Reshaping a Minibinder Against a Putative Acyl-CoA-Binding Protein

A phenylalanine projected from a helix of the target, a putative acyl-CoA-binding protein from Polistes, close to a loop bearing an isoleucine and a leucine. A 94-residue, three-helix minibinder was modelled against this site. All the structures were computed, and every change in binding described here was a prediction, never a measurement.

Target sequence: MSLDEKFTKASEDVKKLSYKPSNACLLELYSLYKQATVGDCDTGKPNILEFEKKAKWEAWNKIKGMSQDEAKEKYITKANELMKLDEKNDS

Starting binder sequence: SSPAARRFARIQKNAADRVIEVMFKLNKVLKDPRLKHTPAHLARFEQLFEQLDKLKERIEATTDPAELAALRRELRALEREVRAAIRAVRRSNQ

Predicted starting complex, target first:
Amino acid sequence: MSLDEKFTKASEDVKKLSYKPSNACLLELYSLYKQATVGDCDTGKPNILEFEKKAKWEAWNKIKGMSQDEAKEKYITKANELMKLDEKNDS
Amino acid sequence: SSPAARRFARIQKNAADRVIEVMFKLNKVLKDPRLKHTPAHLARFEQLFEQLDKLKERIEATTDPAELAALRRELRALEREVRAAIRAVRRSNQ
Repeated sequence: MSLDEKFTKASEDVKKLSYKPSNACLLELYSLYKQATVGDCDTGKPNILEFEKKAKWEAWNKIKGMSQDEAKEKYITKANELMKLDEKNDS
Repeated sequence: SSPAARRFARIQKNAADRVIEVMFKLNKVLKDPRLKHTPAHLARFEQLFEQLDKLKERIEATTDPAELAALRRELRALEREVRAAIRAVRRSNQ
């Protein structure tokens, strides 16, 4: 499978997890997905009381400069780790 | 990288991740439509968000294990303050 095909599959598979990953983990997946599909964060820092928007922004902004392909690879790696935990817990 | 460097990075990441989880707990209470907040509660929540945010930045920036340990102690203290602030909101809504 191509990198893009693996990335697309990983993004579909994480939606099917039987458990909810931690918020920090979900933010990491969000940041890698945005970096992979859009590239560098180019928006301003949200207000502190808009916490969810700010948390997503910070996670994405922190990985500025990561190439889109590297972001895809890291996303796939993280998604596979989560899938492995899901399989182990289901057994 | 060395085993010590990898261990430091893991502890550092876990601490930063914990700050994120604490902030999400606070946000859940802030956004709960069943809870009314006084101006004092909102000001306290805003203060706590600012303190947690700055603590996370310090945790992520440090390269000193002794400083990281001190920052983790500060996190435990802030967690107690967050729990107290949440209790204050819930008690006022009973």

The binder's first helix lay against that phenylalanine, Phe51, and against the target's Asn23, Ala24 and Leu27. Its second helix reached Phe51, the loop residues Ile48 and Leu49, and the charged Lys54, Glu58 and Lys62. Each step made replacements in the best binder so far, the incumbent, and was judged against it.

Step 1 put tyrosine in place of Leu30, a first-helix residue that grazed the target's Leu49. The replacement was expected to help, and the variant became the incumbent. Tyr30 also only brushed Leu49, so the contacts did not explain the gain.

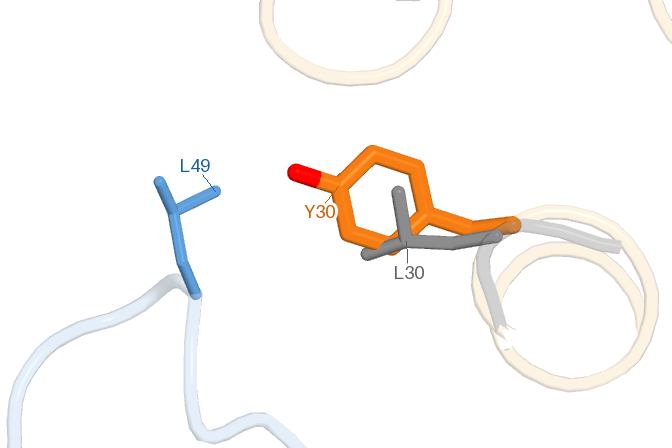
Tyrosine in place of Leu30 beside the target's Leu49, with the old side chain gray, the new one orange and target residues blue. These views use one predicted model apiece and draw its polar contacts as dashes; the discussion ignores those that don't recur across predictions.

Step 2 tried glutamine in place of Phe24, which lay in the first helix against the target's Asn23, Leu27, Phe51 and Ala55. This was predicted to weaken binding greatly. The binder no longer took up a reliable position, probably because a flexible, polar side chain could not cover the largely nonpolar patch as the flat ring had.

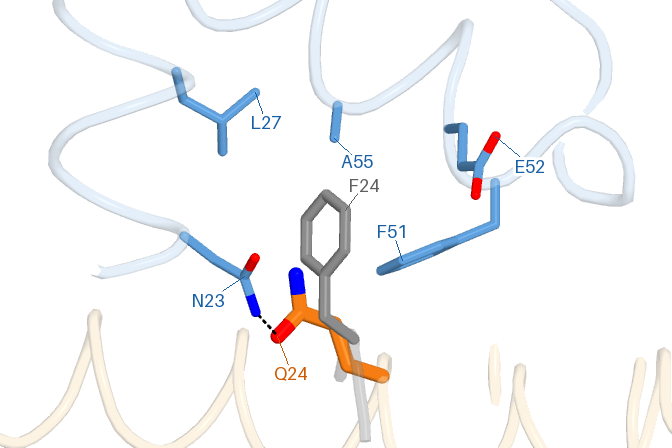
Glutamine in place of Phe24, with the target's Asn23, Leu27, Phe51 and Ala55.

Step 3 combined threonine in place of Met23, which touched the target's Phe51 from the first helix, with leucine in place of Lys56, which sat near the like-charged target Lys62 in the second. The pair was computed to be unfavorable. Thr23 still reached Phe51, while Leu56 had no lasting partner. Any relief of repulsion was apparently outweighed, perhaps because the short threonine covered less of the ring.

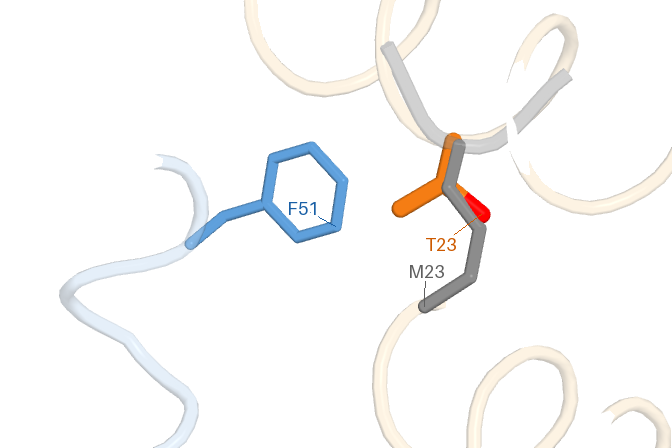
Threonine in place of Met23, with the target's Phe51.

Step 4 altered the first helix with tryptophan in place of Asp17, isoleucine in place of Phe24 and leucine in place of Asn27. Asp17 had touched the target's Ala24, and the other two had flanked its Phe51. The result was expected to be a much weaker binder. No dependable complex emerged. Losing the Phe24 ring may have been enough, though the other replacements could have contributed.

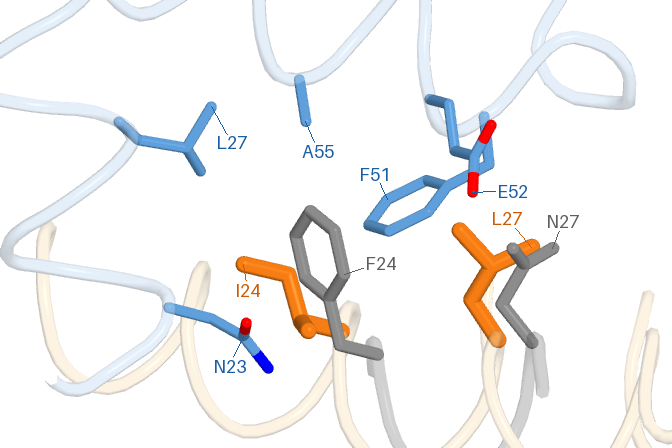
Isoleucine in place of Phe24 and leucine in place of Asn27, near the target's Leu27 and Phe51.

Step 5 introduced proline in place of Glu21 and aspartate in place of Glu50. From the first helix, Glu21 had touched the target's Ser22 and hydrogen-bonded to Asn23 and the backbone of Asn23 and Ala24; Glu50, in the second, had skimmed Ile48. The modelled interaction got far weaker, and the binder's placement became uncertain. Proline was the likelier cause, since it distorts helices and its side chain cannot accept hydrogen bonds.

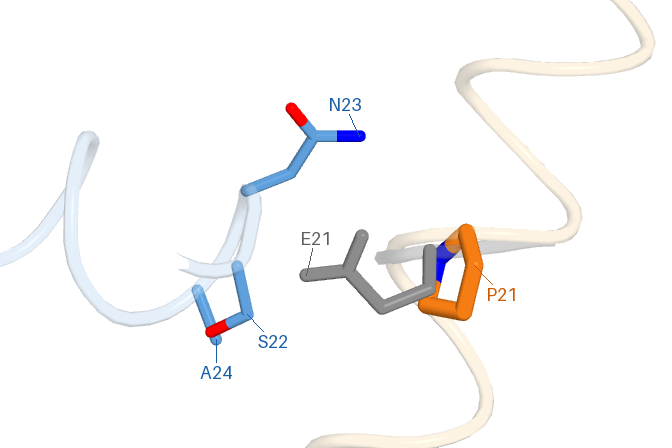
Proline in place of Glu21, with the target's Ser22, Asn23 and Ala24.

Step 6 brought tryptophan in place of Ile20, tyrosine in place of Phe24 and tryptophan in place of Lys56. Ile20 had rested on the target's Asn23, Ala24 and Leu27, next to the Phe24 patch, and Lys56 had faced Lys62. The set was expected to hurt. The binder shifted, with Trp20 reaching the target's Phe51 and Ala55, Tyr24 hydrogen-bonding to Glu52, and Trp56 settling on Ala24 and Leu27. The binder's Glu21 lost its bonds to Asn23, and Asp17 left Ala24. The added bulk seemed to buy new contacts at the expense of better ones.

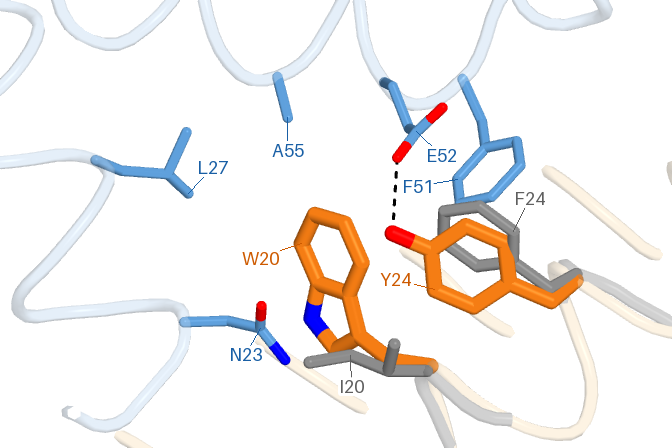
Tryptophan in place of Ile20 and tyrosine in place of Phe24 near the target's Leu27, Phe51 and Glu52, with the old binder laid onto the new pose.

Step 7 paired glutamine in place of Met23, a neighbor of the target's Phe51, with phenylalanine in place of Ala85, which lay in the third helix without a steady target contact. Together they were predicted to strengthen binding, and both joined Tyr30 in the incumbent. Gln23 kept the Phe51 contact and Phe85 made no regular contact with the target, but the binder's Phe49 gained contacts with Ile48 and Leu49. The second helix may have seated better against the loop, though neither replacement could be credited alone.

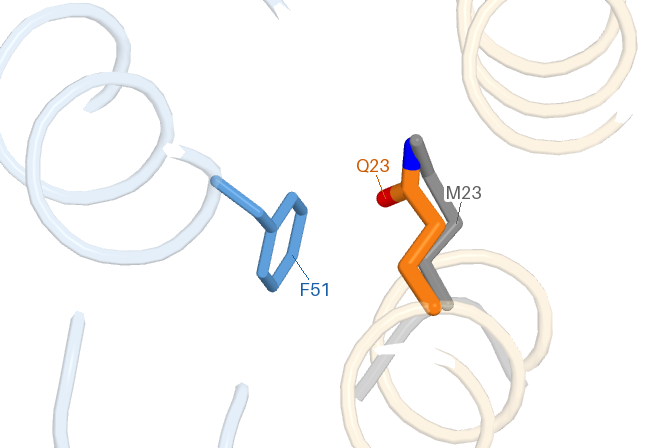
Glutamine in place of Met23, with the target's Phe51.

Step 8 tested asparagine in place of Gln23, which lay on the target's Phe51. Binding was predicted to weaken. The binder's new Asn23 still touched the ring, with the same amide on a chain one carbon shorter. Reach therefore seemed to matter here, as the threonine variant had also suggested.

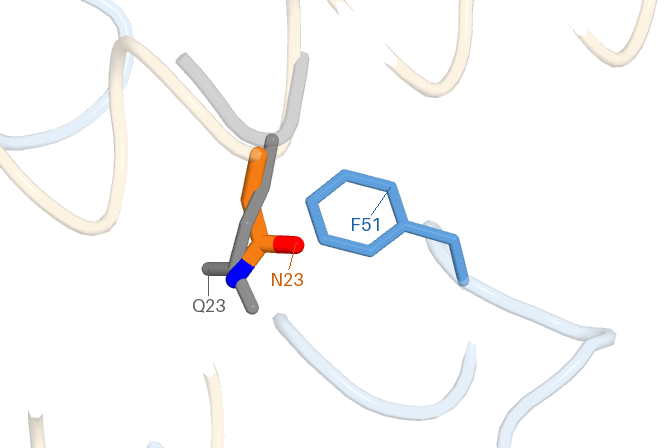
Asparagine in place of Gln23, with the target's Phe51.

Step 9 used glutamate in place of Ile20 and tyrosine in place of Phe24. Both old residues touched the target's Asn23 and Leu27, with Ile20 also on Ala24 and Phe24 on Phe51 and Glu52. The combination was computed to be strongly unfavorable, leaving no trustworthy binding arrangement. A charge against nonpolar surface was a plausible cause, but tyrosine, never tested alone, could not be cleared.

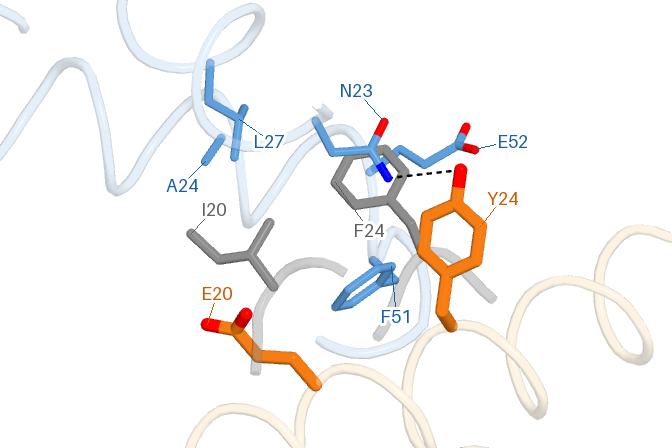
Glutamate in place of Ile20 and tyrosine in place of Phe24, with the target's Asn23, Ala24, Leu27 and Phe51.

Step 10 placed threonine in the third helix in place of Glu74, which had no regular target partner. Predicted binding stayed about the same, and the incumbent stood. Thr74 likewise remained clear of the interface.

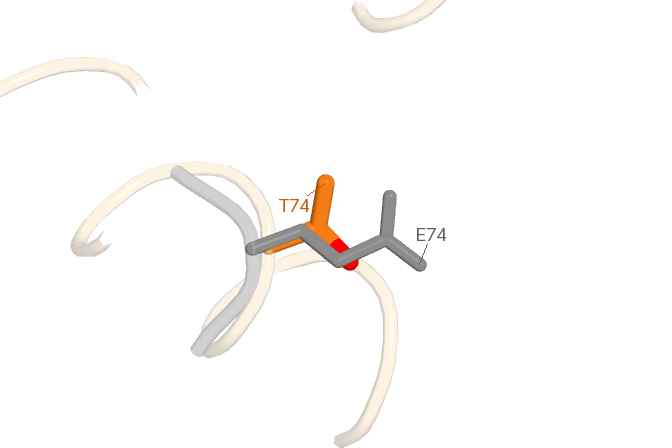
Threonine in place of Glu74, with no target residue close enough to be drawn.

Step 11 joined threonine in place of Glu21, the hydrogen-bond partner of the target's Asn23 and Ala24, to asparagine in place of Phe49, which spanned Ile48, Leu49 and Phe51 from the second helix. This was expected to hurt badly. Thr21 lost hold of the target and Asn49 retained only Ile48, which the binder's Glu46 now touched too. The simultaneous loss of a polar anchor and a broad hydrophobic contact probably accounted for the drop.

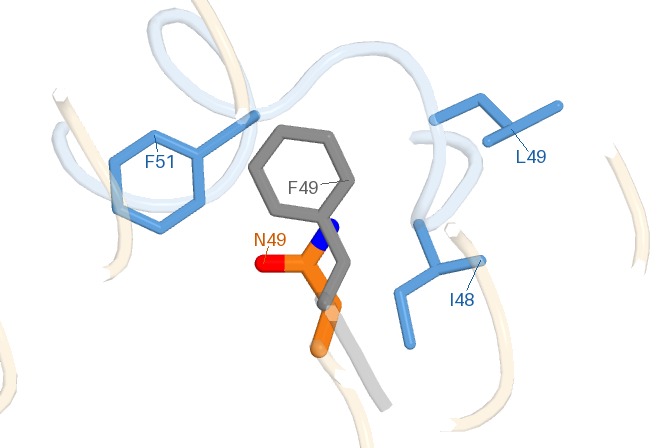
Asparagine in place of Phe49, with the target's Ile48, Leu49 and Phe51.

Step 12 put histidine in place of Arg18, a first-helix residue lacking any consistent target contact. The modelled interaction hardly changed, and the replacement was not adopted at this step. His18 found no partner either.

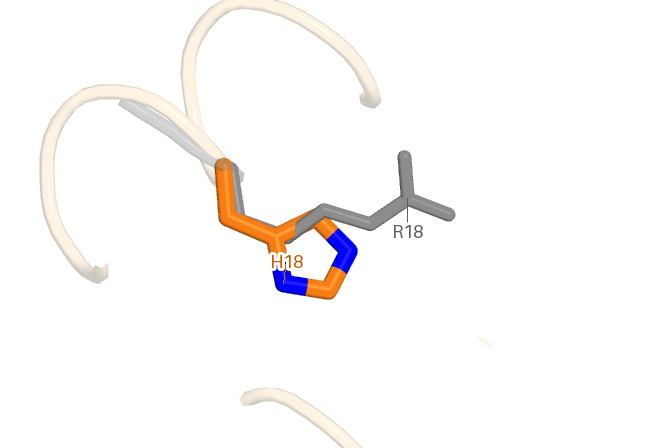
Histidine in place of Arg18, with no target residue close enough to be drawn.

Step 13 tried isoleucine in place of Phe24, on the patch between the target's Leu27 and Phe51, and tyrosine in place of Glu60, whose salt bridge linked the second helix to the target's Lys62. The variant was expected to be a far weaker binder. Ile24 kept Asn23 and Phe51 but lost Leu27 and Glu52, and Tyr60 merely leaned on Lys62. The binder's Ile20 and Glu21 also lost contacts around the target's Asn23. New interactions, including a salt bridge from the binder's Lys56 to Glu58, did not compensate. Hydrophobicity alone seemed insufficient at position 24, although the lost Glu60 bridge may have shared the blame.

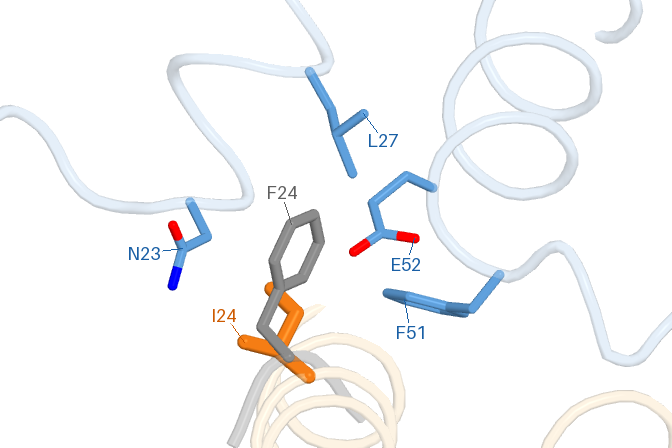
Isoleucine in place of Phe24, with the target's Asn23, Leu27, Phe51 and Glu52.

Step 14 combined aspartate in place of Phe24, on that same patch, with glutamine in place of Asp53, a second-helix residue that formed a salt bridge with the target's Lys54 near the like-charged Glu58. Binding was predicted to weaken sharply, and no convincing complex formed in the model. A small, charged side chain was probably ill suited to the target's Leu27 and Phe51, and the Lys54 pairing had been given up as well.

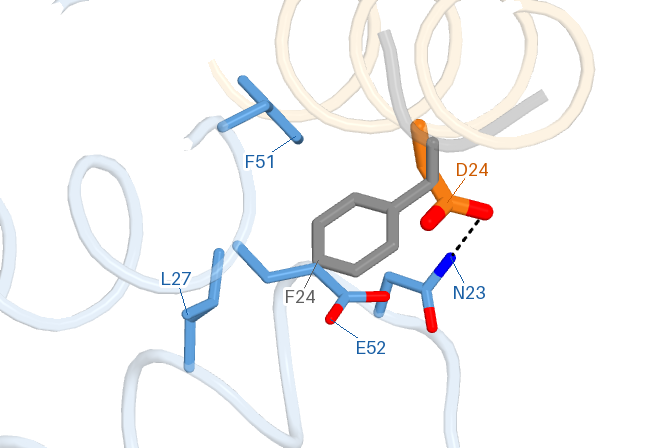
Aspartate in place of Phe24, with the target's Asn23, Leu27, Phe51 and Glu52.

Step 15 introduced leucine in place of Gln23, phenylalanine in place of Tyr30 and lysine in place of Asp53. The old residues had met the target's Phe51, the edge of Leu49, and Lys54, respectively. The modelled interaction got much weaker. Leu23 stayed on Phe51, but the binder's Phe30, Glu46 and Phe49 all let go of the target's loop. Lys53 now faced the target's Lys54, and the binder's Lys13 approached the target's Lys78. Turning a salt bridge into a repulsion may have pushed the second helix away, though the three effects could not be separated.

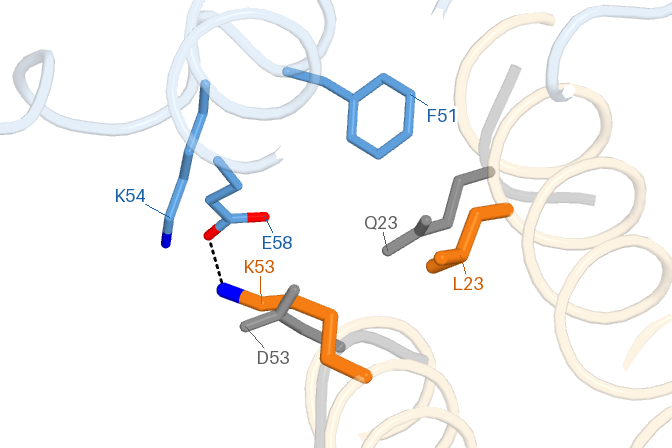
Lysine in place of Asp53 and leucine in place of Gln23, with the target's Phe51, Lys54 and Glu58.

Step 16 tested glutamate in place of Ala66, a third-helix residue that did not engage the target. The replacement was computed to be roughly neutral and was not kept. Glu66 also lay away from the target, presumably leaving its charge little to act on.

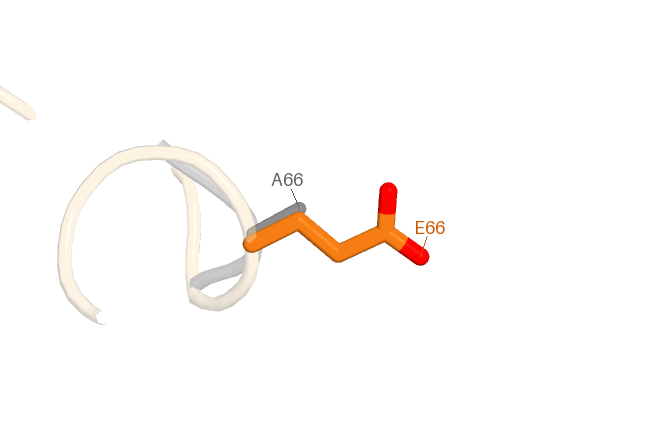
Glutamate in place of Ala66, with no target residue close enough to be drawn.

Step 17 paired lysine in place of Asn27, which touched the target's Phe51, with valine in place of Glu50, which rested on Ile48. The pair was expected to hurt severely. The binder could not be placed with confidence. A long, charged side chain may have fitted poorly beside Phe51, or valine, a poor helix former, may have unsettled the second helix.

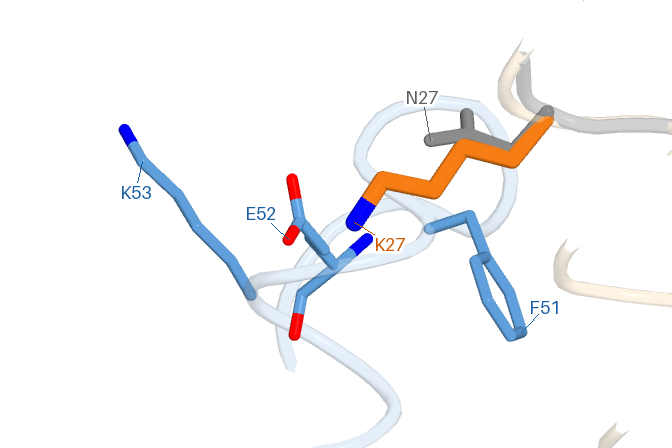
Lysine in place of Asn27 near the target's Phe51, Glu52 and Lys53, with the variant laid onto the earlier design's pose.

Step 18 put leucine in place of Glu46, a second-helix residue lying on the target's Leu49. Little change in binding was predicted, so the incumbent remained. Leu46 preserved the contact, and the binder's Glu21 picked up the target's Ser22. The carbon portion of glutamate apparently served here about as well as a fully nonpolar side chain.

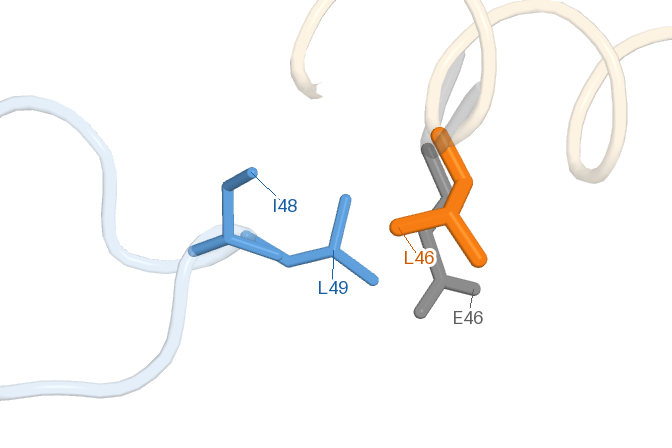
Leucine in place of Glu46, with the target's Ile48 and Leu49.

Step 19 brought histidine in place of Arg18, aspartate in place of Glu21 and isoleucine in place of Glu50. Arg18 had no steady partner, Glu21 hydrogen-bonded to the target's Asn23 and nearby backbone, and Glu50 touched Ile48. The set was computed to be favorable and became the incumbent. His18 remained free, and Asp21 kept the bond to Asn23 without the backbone bonds. Ile50 lay on the target's Ile48, now joined by the binder's Asp53, while Phe24 lost touch with Leu27. Since histidine alone had made little difference, the gain probably came from the other two, perhaps through closer nonpolar packing on Ile48.

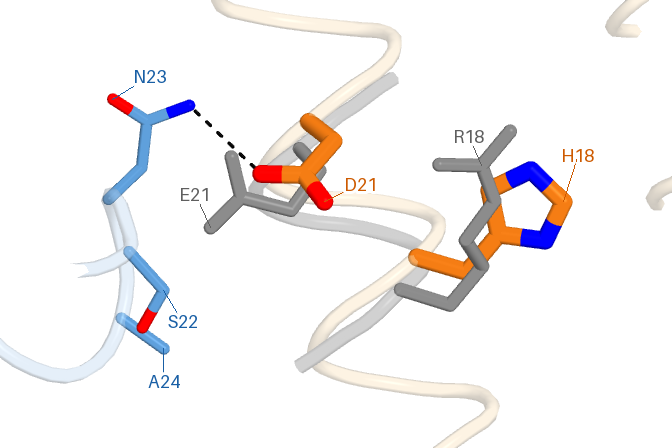
Aspartate in place of Glu21 and histidine in place of Arg18, with the target's Ser22, Asn23 and Ala24.

That variant was the best design overall, carrying His18, Asp21, Gln23, Tyr30, Ile50 and Phe85. It was expected to be a much stronger binder than the starting design, and its interface was modelled with confidence.

Final binder sequence: SSPAARRFARIQKNAADHVIDVQFKLNKVYKDPRLKHTPAHLARFEQLFIQLDKLKERIEATTDPAELAALRRELRALEREVRAFIRAVRRSNQ

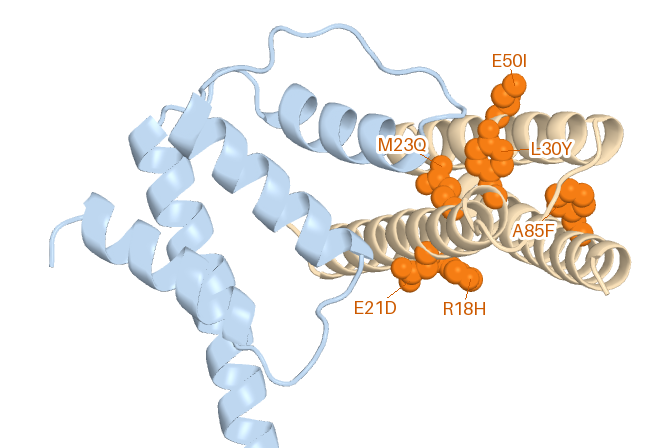
The final complex, with the target pale blue, the binder pale orange and the side chains that differ from the start shown as orange spheres.

The predictions favored a binder that surrounded the target's Phe51. The clearest preference was for phenylalanine at binder position 24, since every variant without it fared worse. Phe49 bridged Phe51 and the loop, while glutamine at 23 and asparagine at 27 completed the enclosure, with glutamine preferred to a shorter amide. Along the target's Ile48 and Leu49, the predictions favored tyrosine at 30 and accepted glutamate or leucine at 46. Isoleucine at 50 belonged to the best design, although valine there appeared in a much poorer one.

Near the target's Asn23 and Leu27, the favored binders kept isoleucine at 20 and a hydrogen-bonding carboxylate at 21. They also kept Asp53 and Glu60 opposite the target's Lys54 and Lys62. Mostly on the evidence of combined replacements, the things to avoid were charge or great bulk at 20, proline or threonine at 21, loss of either phenylalanine, and a positive charge facing Lys54. Single replacements away from the interface, at 18, 66 and 74, left predicted binding essentially unchanged.